Researcher: The target is the homoprotocatechuate degradation regulator HpaR from Kerstersia, with this sequence: MSIITRPFLTLSLLQAREASMQFFRPSLNRNNLTEQQWRILRTLEQHGDMESHQLADLVCILKPSMTGILNRMERDGLVSKRKAEHDQRRIYVSITENGSNIYQRMTAEVEQNHNRLQQQFGKDKLDQLLALLDELKQVKP

The starting minibinder is: DEEEKEKFIYLVEEYAERIARFLIKAIKAKKAGDKYLARRNLKHAKRVLRRLKKFIKEFEEEQREKEKQ

Co-folded model of the target and the binder:
């Protein structure tokens, strides 16, 4: 086995994620949202109501962590929860009008942050990176 | 000005695509017997339509203000 001199992919992705988040974190902080909460609002706004476990998978949040996050968001009036009509063990999550208004207010800030990242990194490079990330997400063990 | 109009058309198309997706989800939910989810998806489609109407109205007002200046 050779000496490992190449970067570890998962660490590189984590470091790149943290670097890119520096462009967005101030906007999140001003709106009193964590990144996880914003991912939830964005997903519900774009896709509508969905079951909580499906939502957790889509936003990359561990299912045990999701319960507490959703409870806080419901307390803050950002989402609402209801039990499924045919299975009381399943929970559906809906964005509220307040949550949707907060999401809409943030879209302009997020777009500005994206544009700054794009200017610093390069539009063509960002487009290529996003395409490769989409391909990587489809790779199976 | 022409670039601004092109961006407007692009955004209107994005709104229309979201409306269509919610309508399709409502149809699928109804076919699956989930009347509540069907109504929720229709509500989301109506919400997006309201925002599209507001976006168009704001763009038209901006164009009128530019013509006065």
């Amino acid at each position: 086995m050779s000496i490992i001199t190449r970067p570890f992919l998962t660490l590189s992705l984590l470091q790149a994620r943290e670097a890119s988040m520096q462009f967005f974190r101030p906007s999140l902080n001003r709106n009193n949202l964590t990144e996880q909460q914003w991912r939830i609002l964005r997903t519900l706004e774009q896709h509508g109501d969905m079951e909580s476990h499906q939502l957790a998978d889509l936003v990359c949040i561990l299912k045990p962590s999701m319960t507490g996050i959703l409870n806080r968001m419901e307390r803050d009036g950002l989402v609402s929860k209801r039990k499924a009509e045919h299975d009381q063990r399943r929970i559906y999550v809906s964005i509220t009008e307040n949550g949707s208004n907060i999401y809409q207010r943030m879209t302009a800030e997020v777009e500005q942050n994206h544009n700054r990242l794009q200017q610093q990194f390069g539009k063509d490079k960002l487009d290529q990176l996003l395409a490769l990330l989409d391909e990587l997400k489809q790779v199976k063990p | 000005d022409e670039e601004e109009k092109e961006k407007f058309i692009y955004l209107v198309e994005e709104y229309a695509e979201r409306i269509a997706r919610f309508l399709i989800k409502a149809i699928k939910a109804k076919k699956a017997g989930d009347k509540y989810l069907a109504r929720r998806n229709l509500k989301h489609a109506k919400r997006v339509l309201r925002r599209l109407k507001k976006f168009i109205k704001e763009f038209e007002e901006e164009q009128r203000e530019k013509e006065k200046q």

Modeller: All structures and binding outcomes here are computed by a model, and none is measured.

Researcher: What does N41F/K43H do to the starting binder?

Modeller: It is expected to enhance affinity, and becomes the running best. The model cannot place the starting binder reliably, but now Phe41, on the binder's second helix, rests against the target's loop residue Gly48. His43 finds no lasting partner. Glycine leaves backbone exposed for a flat ring to cover, which may help, though the edits are not separated.

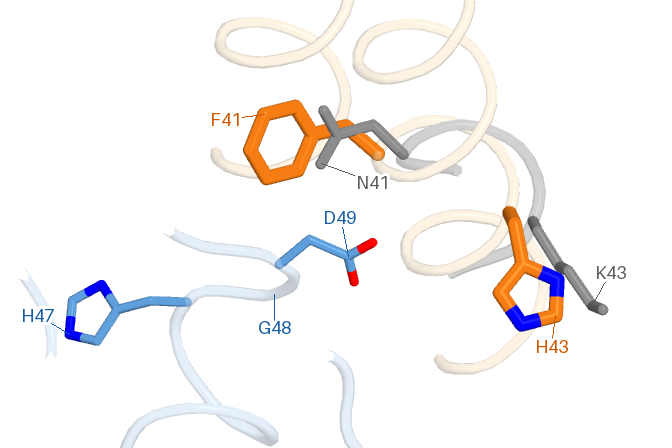
N41F/K43H near target His47, Gly48 and Asp49, with old side chains gray, new ones orange and target residues blue. In every panel, a dashed line is a polar contact in that particular model; the text follows the consensus of the predictions, so the two can differ.

Researcher: And K7I/F22L, on the first helix?

Modeller: This design is more likely to bind, by the model, and both edits carry forward. Neither Lys7 nor Ile7 holds a steady contact. Phe22 lies against target Gln46, His47 and Gly48, while Leu22 only grazes the last two. Elsewhere, binder Glu14 and Tyr15 gain hydrogen bonds to target Gln46 and Gln104, and binder His44 leaves Gly48 and Asp49. The benefit may come from the binder settling differently.

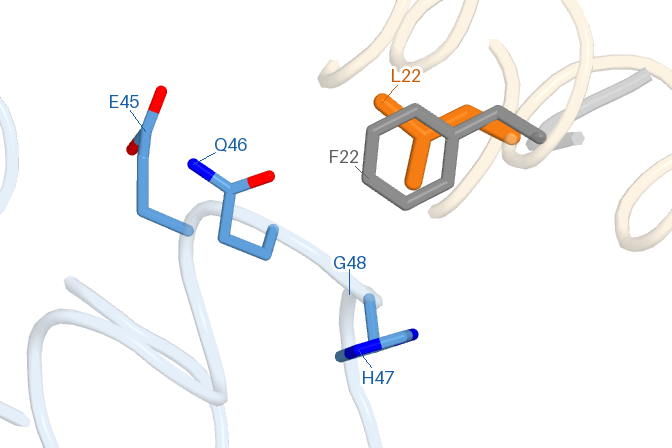
F22L beside target Glu45, Gln46, His47 and Gly48.

Researcher: What about Y36W/R51K?

Modeller: Predicted affinity is about the same, so the running best stays. Tyr36 touches target Arg82, and the larger Trp36 spreads over Arg82 through Glu85 and Tyr92. Lys51 keeps hydrogen bonds to target Ser100 and Asn101, but lacks Arg51's salt bridge to Glu45 and its hold on Gln104. Gains and losses may cancel.

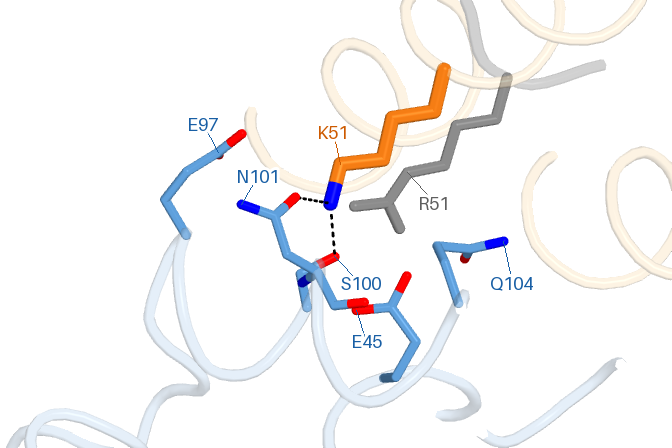
R51K among target Glu45, Glu97, Ser100, Asn101 and Gln104.

Researcher: How does R18Y/R40Q fare?

Modeller: It is expected to reduce affinity sharply and is dropped. In the running best, Arg18 forms a salt bridge with target Glu45 and leans on Gln46, while Arg40 pairs with target Asp49. Both replacements are neutral, and the model no longer finds a dependable pose. Lost charge pairing is a plausible cause, but neither edit can be singled out.

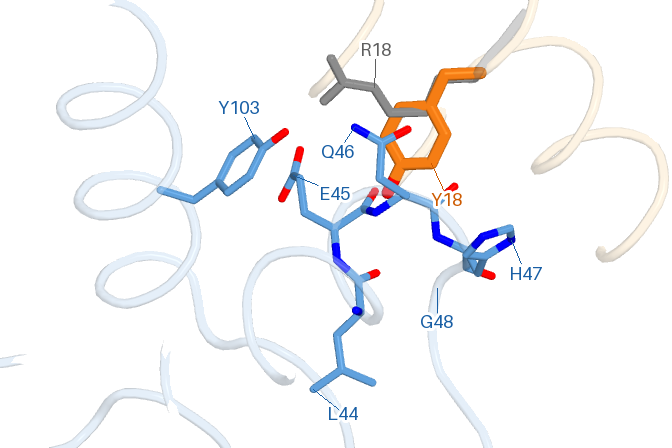
R18Y overlaid on the earlier design's pose, near target Glu45, Gln46 and Tyr103.

Researcher: What happens with R18T/H44Y?

Modeller: By the model, binding is far less likely, so neither edit is kept. Binder His44 lies against target Glu45 and hydrogen-bonds to its backbone. Tyrosine is longer and may not fit there, while threonine cannot reproduce Arg18's salt bridge. The variant's placement is too uncertain to say which matters.

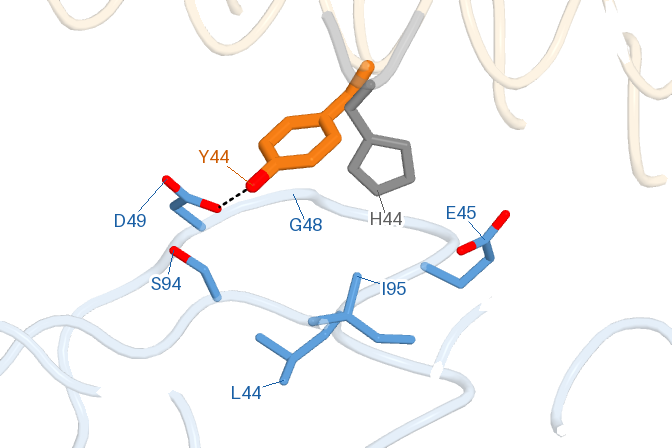
H44Y near target Leu44, Glu45, Gly48 and Asp49.

Researcher: And Y15N/R18H?

Modeller: That pair is expected to reduce affinity and is set aside. The short Asn15 loses Tyr15's hydrogen bond to target Gln104. His18 touches target Glu45 and bonds to its backbone, but without the salt bridge. Binder Glu14 and Arg21 also lose their bonds to target Gln46, suggesting a looser first helix.

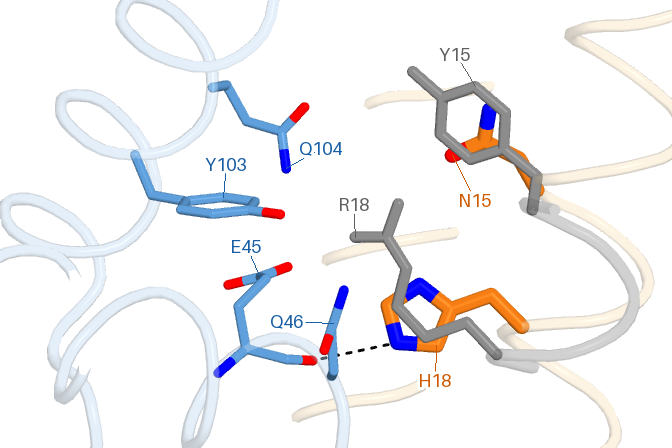
R18H and Y15N facing target Glu45, Gln46, Tyr103 and Gln104.

Researcher: What does R18Y/R40A give?

Modeller: A design far less likely to bind, by the model, and we discard it. The arginines that pair with target Glu45 and Asp49 are both gone, and no reliable pose emerges. Alanine does no better than glutamine at binder position 40, but both come with Tyr18, so the cause stays open.

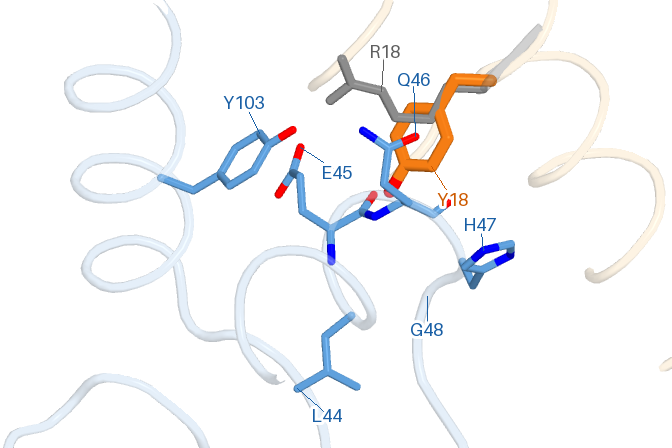
R18Y overlaid on the earlier design's pose, beside target Glu45, Gln46 and His47.

Researcher: How about R47K/R51K?

Modeller: Expected affinity falls, and the running best stands. Both arginines form salt bridges with target Glu45 and hydrogen bonds with Ser100. Both lysines pair with target Glu97 instead, and Lys47 leaves Ser100. Since R51K is tolerated alongside Y36W, I suspect position 47, where arginine's broad tip can bridge partners more readily than lysine's amine. The tryptophan could be masking a cost, though.

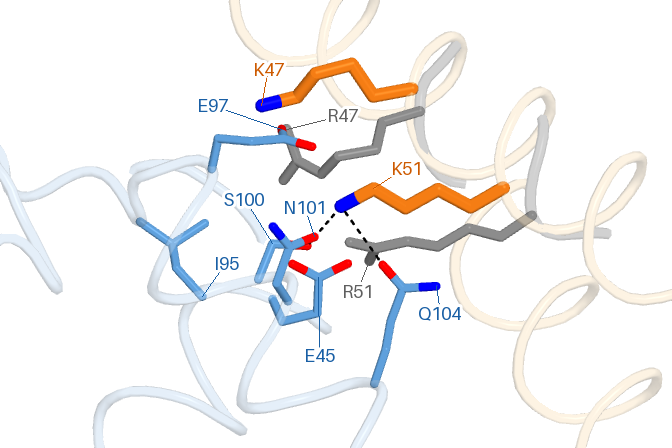
R51K and R47K near target Glu45, Glu97 and Ser100.

Researcher: What comes of Y36K/R40M?

Modeller: A steep drop in predicted affinity, so it is not kept. Lysine puts a positive charge where Tyr36 rests on target Arg82, and methionine cannot replace Arg40's salt bridge to target Asp49. Either could explain why the model cannot settle on a pose.

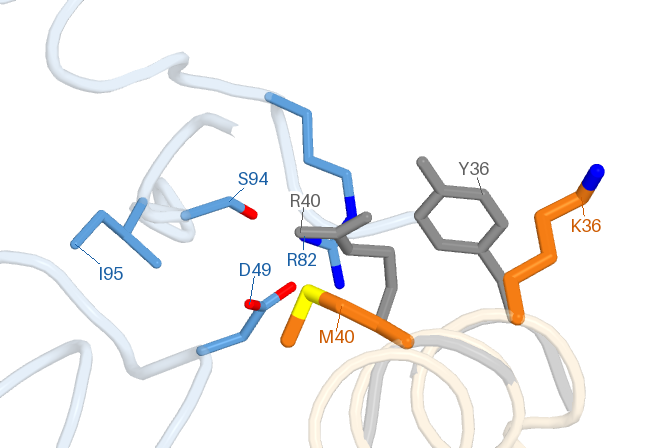
R40M and Y36K overlaid on the earlier design's pose, near target Asp49 and Arg82.

Researcher: And R40E/F41K?

Modeller: Binding becomes much less likely, by the model, and the pair is dropped. Arg40 sits near the like-charged target Arg82, but glutamate would trade that for repulsion from Asp49. Lys41 removes the ring covering target Gly48 and Asp49. With no trustworthy pose, I can only infer that this loop suits the original pair better.

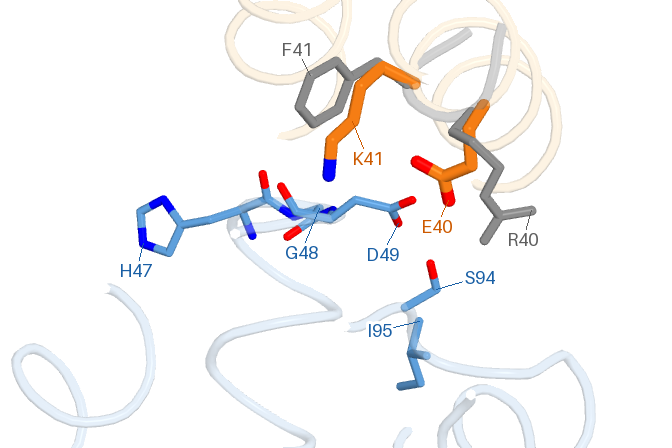
R40E and F41K overlaid on the earlier design's pose, beside target His47, Gly48 and Asp49.

Researcher: What about L22N/H44Y?

Modeller: This is expected to reduce affinity greatly, and the running best is unchanged. Leu22 only brushes target His47 and Gly48, whereas His44 sits against Glu45 and bonds to its backbone. Both designs with Tyr44 lack a reliable pose, which casts suspicion on it, though the polar Asn22 could also disturb the first helix.

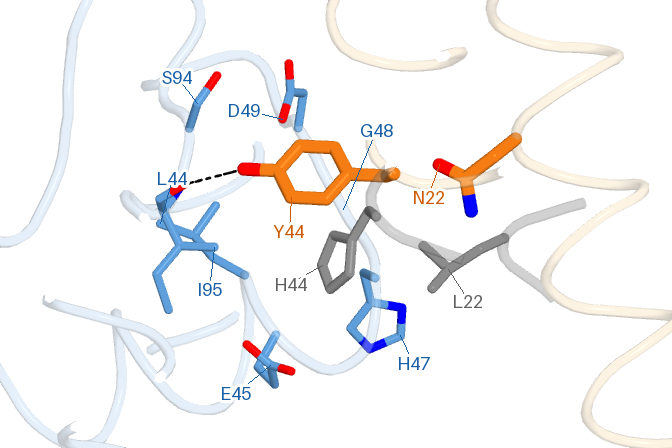
H44Y and L22N near target Glu45, His47, Gly48 and Asp49.

Researcher: How does L37D/R50F do?

Modeller: The model makes it far less likely to bind, so it is discarded. Leu37 nestles against target Asp49 and Tyr92, and aspartate would bring a negative charge beside Asp49. Phe50 cannot keep Arg50's salt bridge to target Glu97. The pose becomes uncertain, and either edit might be responsible.

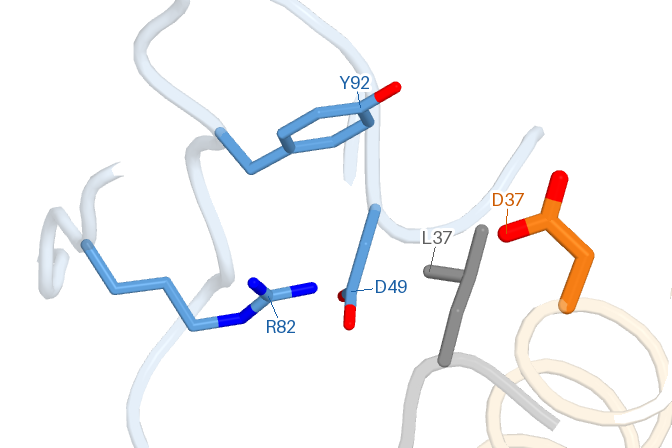
L37D beside target Asp49, Arg82 and Tyr92.

Researcher: What does R51H do?

Modeller: It is expected to enhance affinity, and gives the new running best. His51 gives up the salt bridge to target Glu45 but lies against Ser100 and Gln104 and hydrogen-bonds to Asn101. Binder Arg47 also loses its bridge to Glu45, while binder Ile7 and Tyr10 now meet target Glu111, with Ile7 reaching Gln112 too. This lone edit earns the credit, perhaps because a compact polar ring lets the binder lie closer along that target helix.

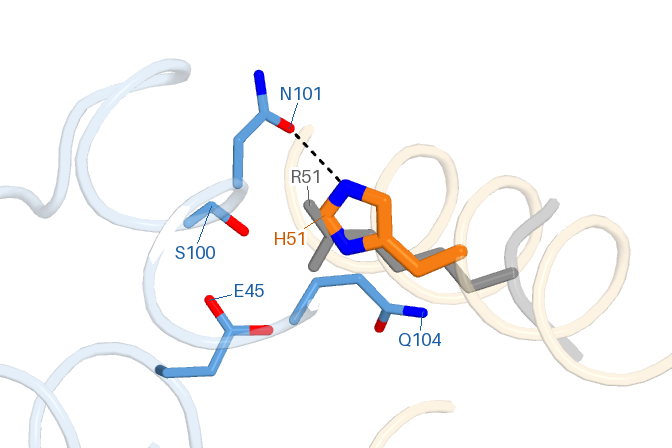
R51H among target Glu45, Ser100, Asn101 and Gln104.

Researcher: And Y15K/R18T?

Modeller: Binding is more likely, by the model, so both edits join the running best. Lys15 keeps the hydrogen bond to target Gln104, though not the ring's packing. Thr18 still touches target Gln46 but loses the salt bridge to Glu45. Binder His44 gains a hydrogen bond to Glu45, Arg40 to target Ser94, and Glu3 to target Asn115. Arg18 is therefore dispensable in this setting, which points further toward Tyr44 as the trouble in R18T/H44Y.

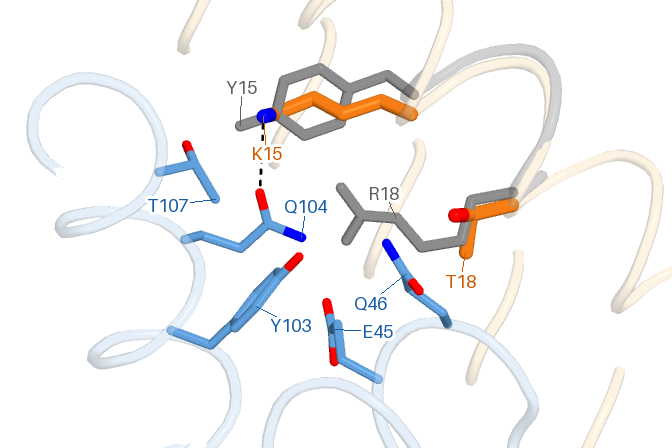
R18T and Y15K facing target Glu45, Gln46 and Gln104.

Researcher: What happens with I7P/R47E?

Modeller: Affinity is expected to decline, and we keep neither. Ile7 sits against target Glu111 and Gln112, while proline, which tends to disrupt helices, only skims Glu111 and Asn115. Arg47 pairs with target Glu97 and bonds to Ser100, whereas Glu47 holds nothing steadily, plausibly because Glu97 repels it. Both edits could contribute.

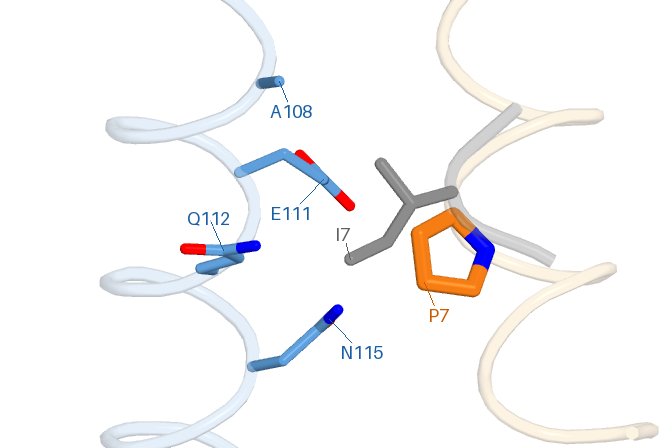
I7P near target Ala108, Glu111, Gln112 and Asn115.

Researcher: How about E3D?

Modeller: Predicted affinity is essentially unchanged, so Glu3 stays. Its hydrogen bond to target Asn115 gives way to one from Asp3 to target Gln119. One amide partner replaces another, suggesting some latitude at this end of the binder.

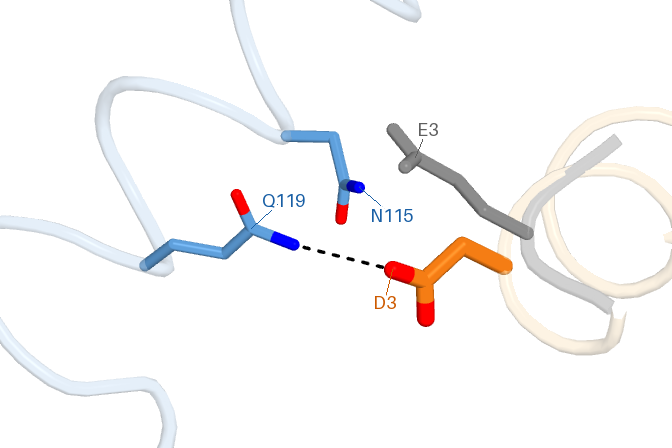
E3D beside target Asn115 and Gln119.

Researcher: And L11Y/R21N?

Modeller: That design is much less likely to bind, by the model, and is not kept. Leu11 fits against target Thr107 and Ala108, while the bulkier Tyr11 leaves Ala108 and bonds to Gln104. Asn21 loses Arg21's bond to the backbone of target Gln46 and its contact with His47. Binder Glu3, Arg40 and His51 also lose hydrogen bonds, so the disturbance seems to spread across the interface.

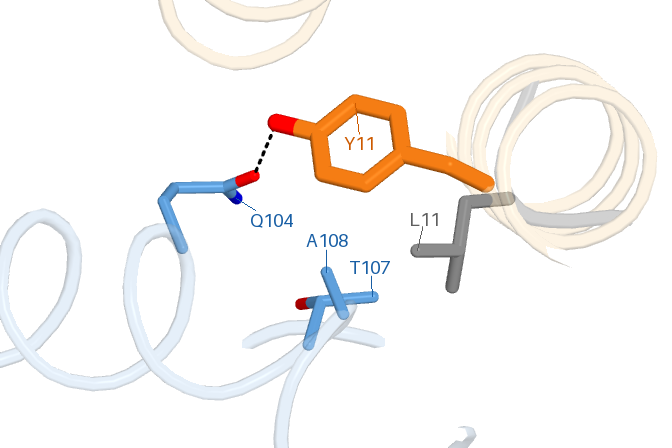
L11Y near target Gln104, Thr107 and Ala108.

Researcher: Which design is best overall?

Modeller: The one carrying K7I/Y15K/R18T/F22L/N41F/K43H/R51H. By the model, it is far more likely to bind than the start, and its interface is predicted with confidence. Its sequence is: DEEEKEIFIYLVEEKAETIARLLIKAIKAKKAGDKYLARRFLHHAKRVLRHLKKFIKEFEEEQREKEKQ

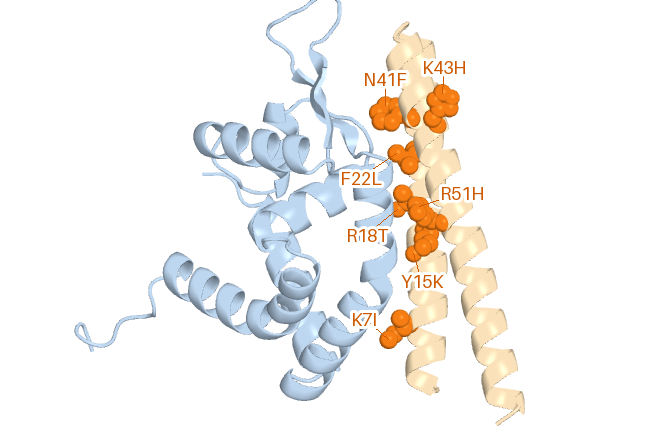
The final complex, with the target pale blue, the binder pale orange and side chains that differ from the start as orange spheres.

Researcher: What does this target want from a binder?

Modeller: The predictions favor two helices that cover the target from Glu45 to Asp49 and follow its helix from Glu97 to Asn115. On the binder's second helix, they favor arginines at 40, 47 and 50 to pair with target Asp49 and Glu97, and histidines at 44 and 51 against Glu45 and the Ser100, Asn101 and Gln104 patch. Phe41 covers target Gly48, Leu37 meets Tyr92, and an aromatic at 36 rests on Arg82.

On the first helix, they favor aliphatic residues at 7 and 11 against the target's Thr107 to Gln112 stretch, and a long hydrogen-bonding side chain at 15 for Gln104. Binder Glu14, Thr18 and Arg21 hold target Gln46, with Leu22 beside His47. Either acid serves at position 3.

The predictions disfavor designs that lose Arg40 or Arg47, put acids at 37, 40 or 47, place tyrosine at 11, 18 or 44, introduce proline at 7, or shorten 15 or 21 to asparagine. These warnings all come from paired edits, so each is tentative. Nor does every salt bridge need saving, since predicted affinity rises as those from binder positions 18 and 51 to target Glu45 give way to contacts spread along the interface.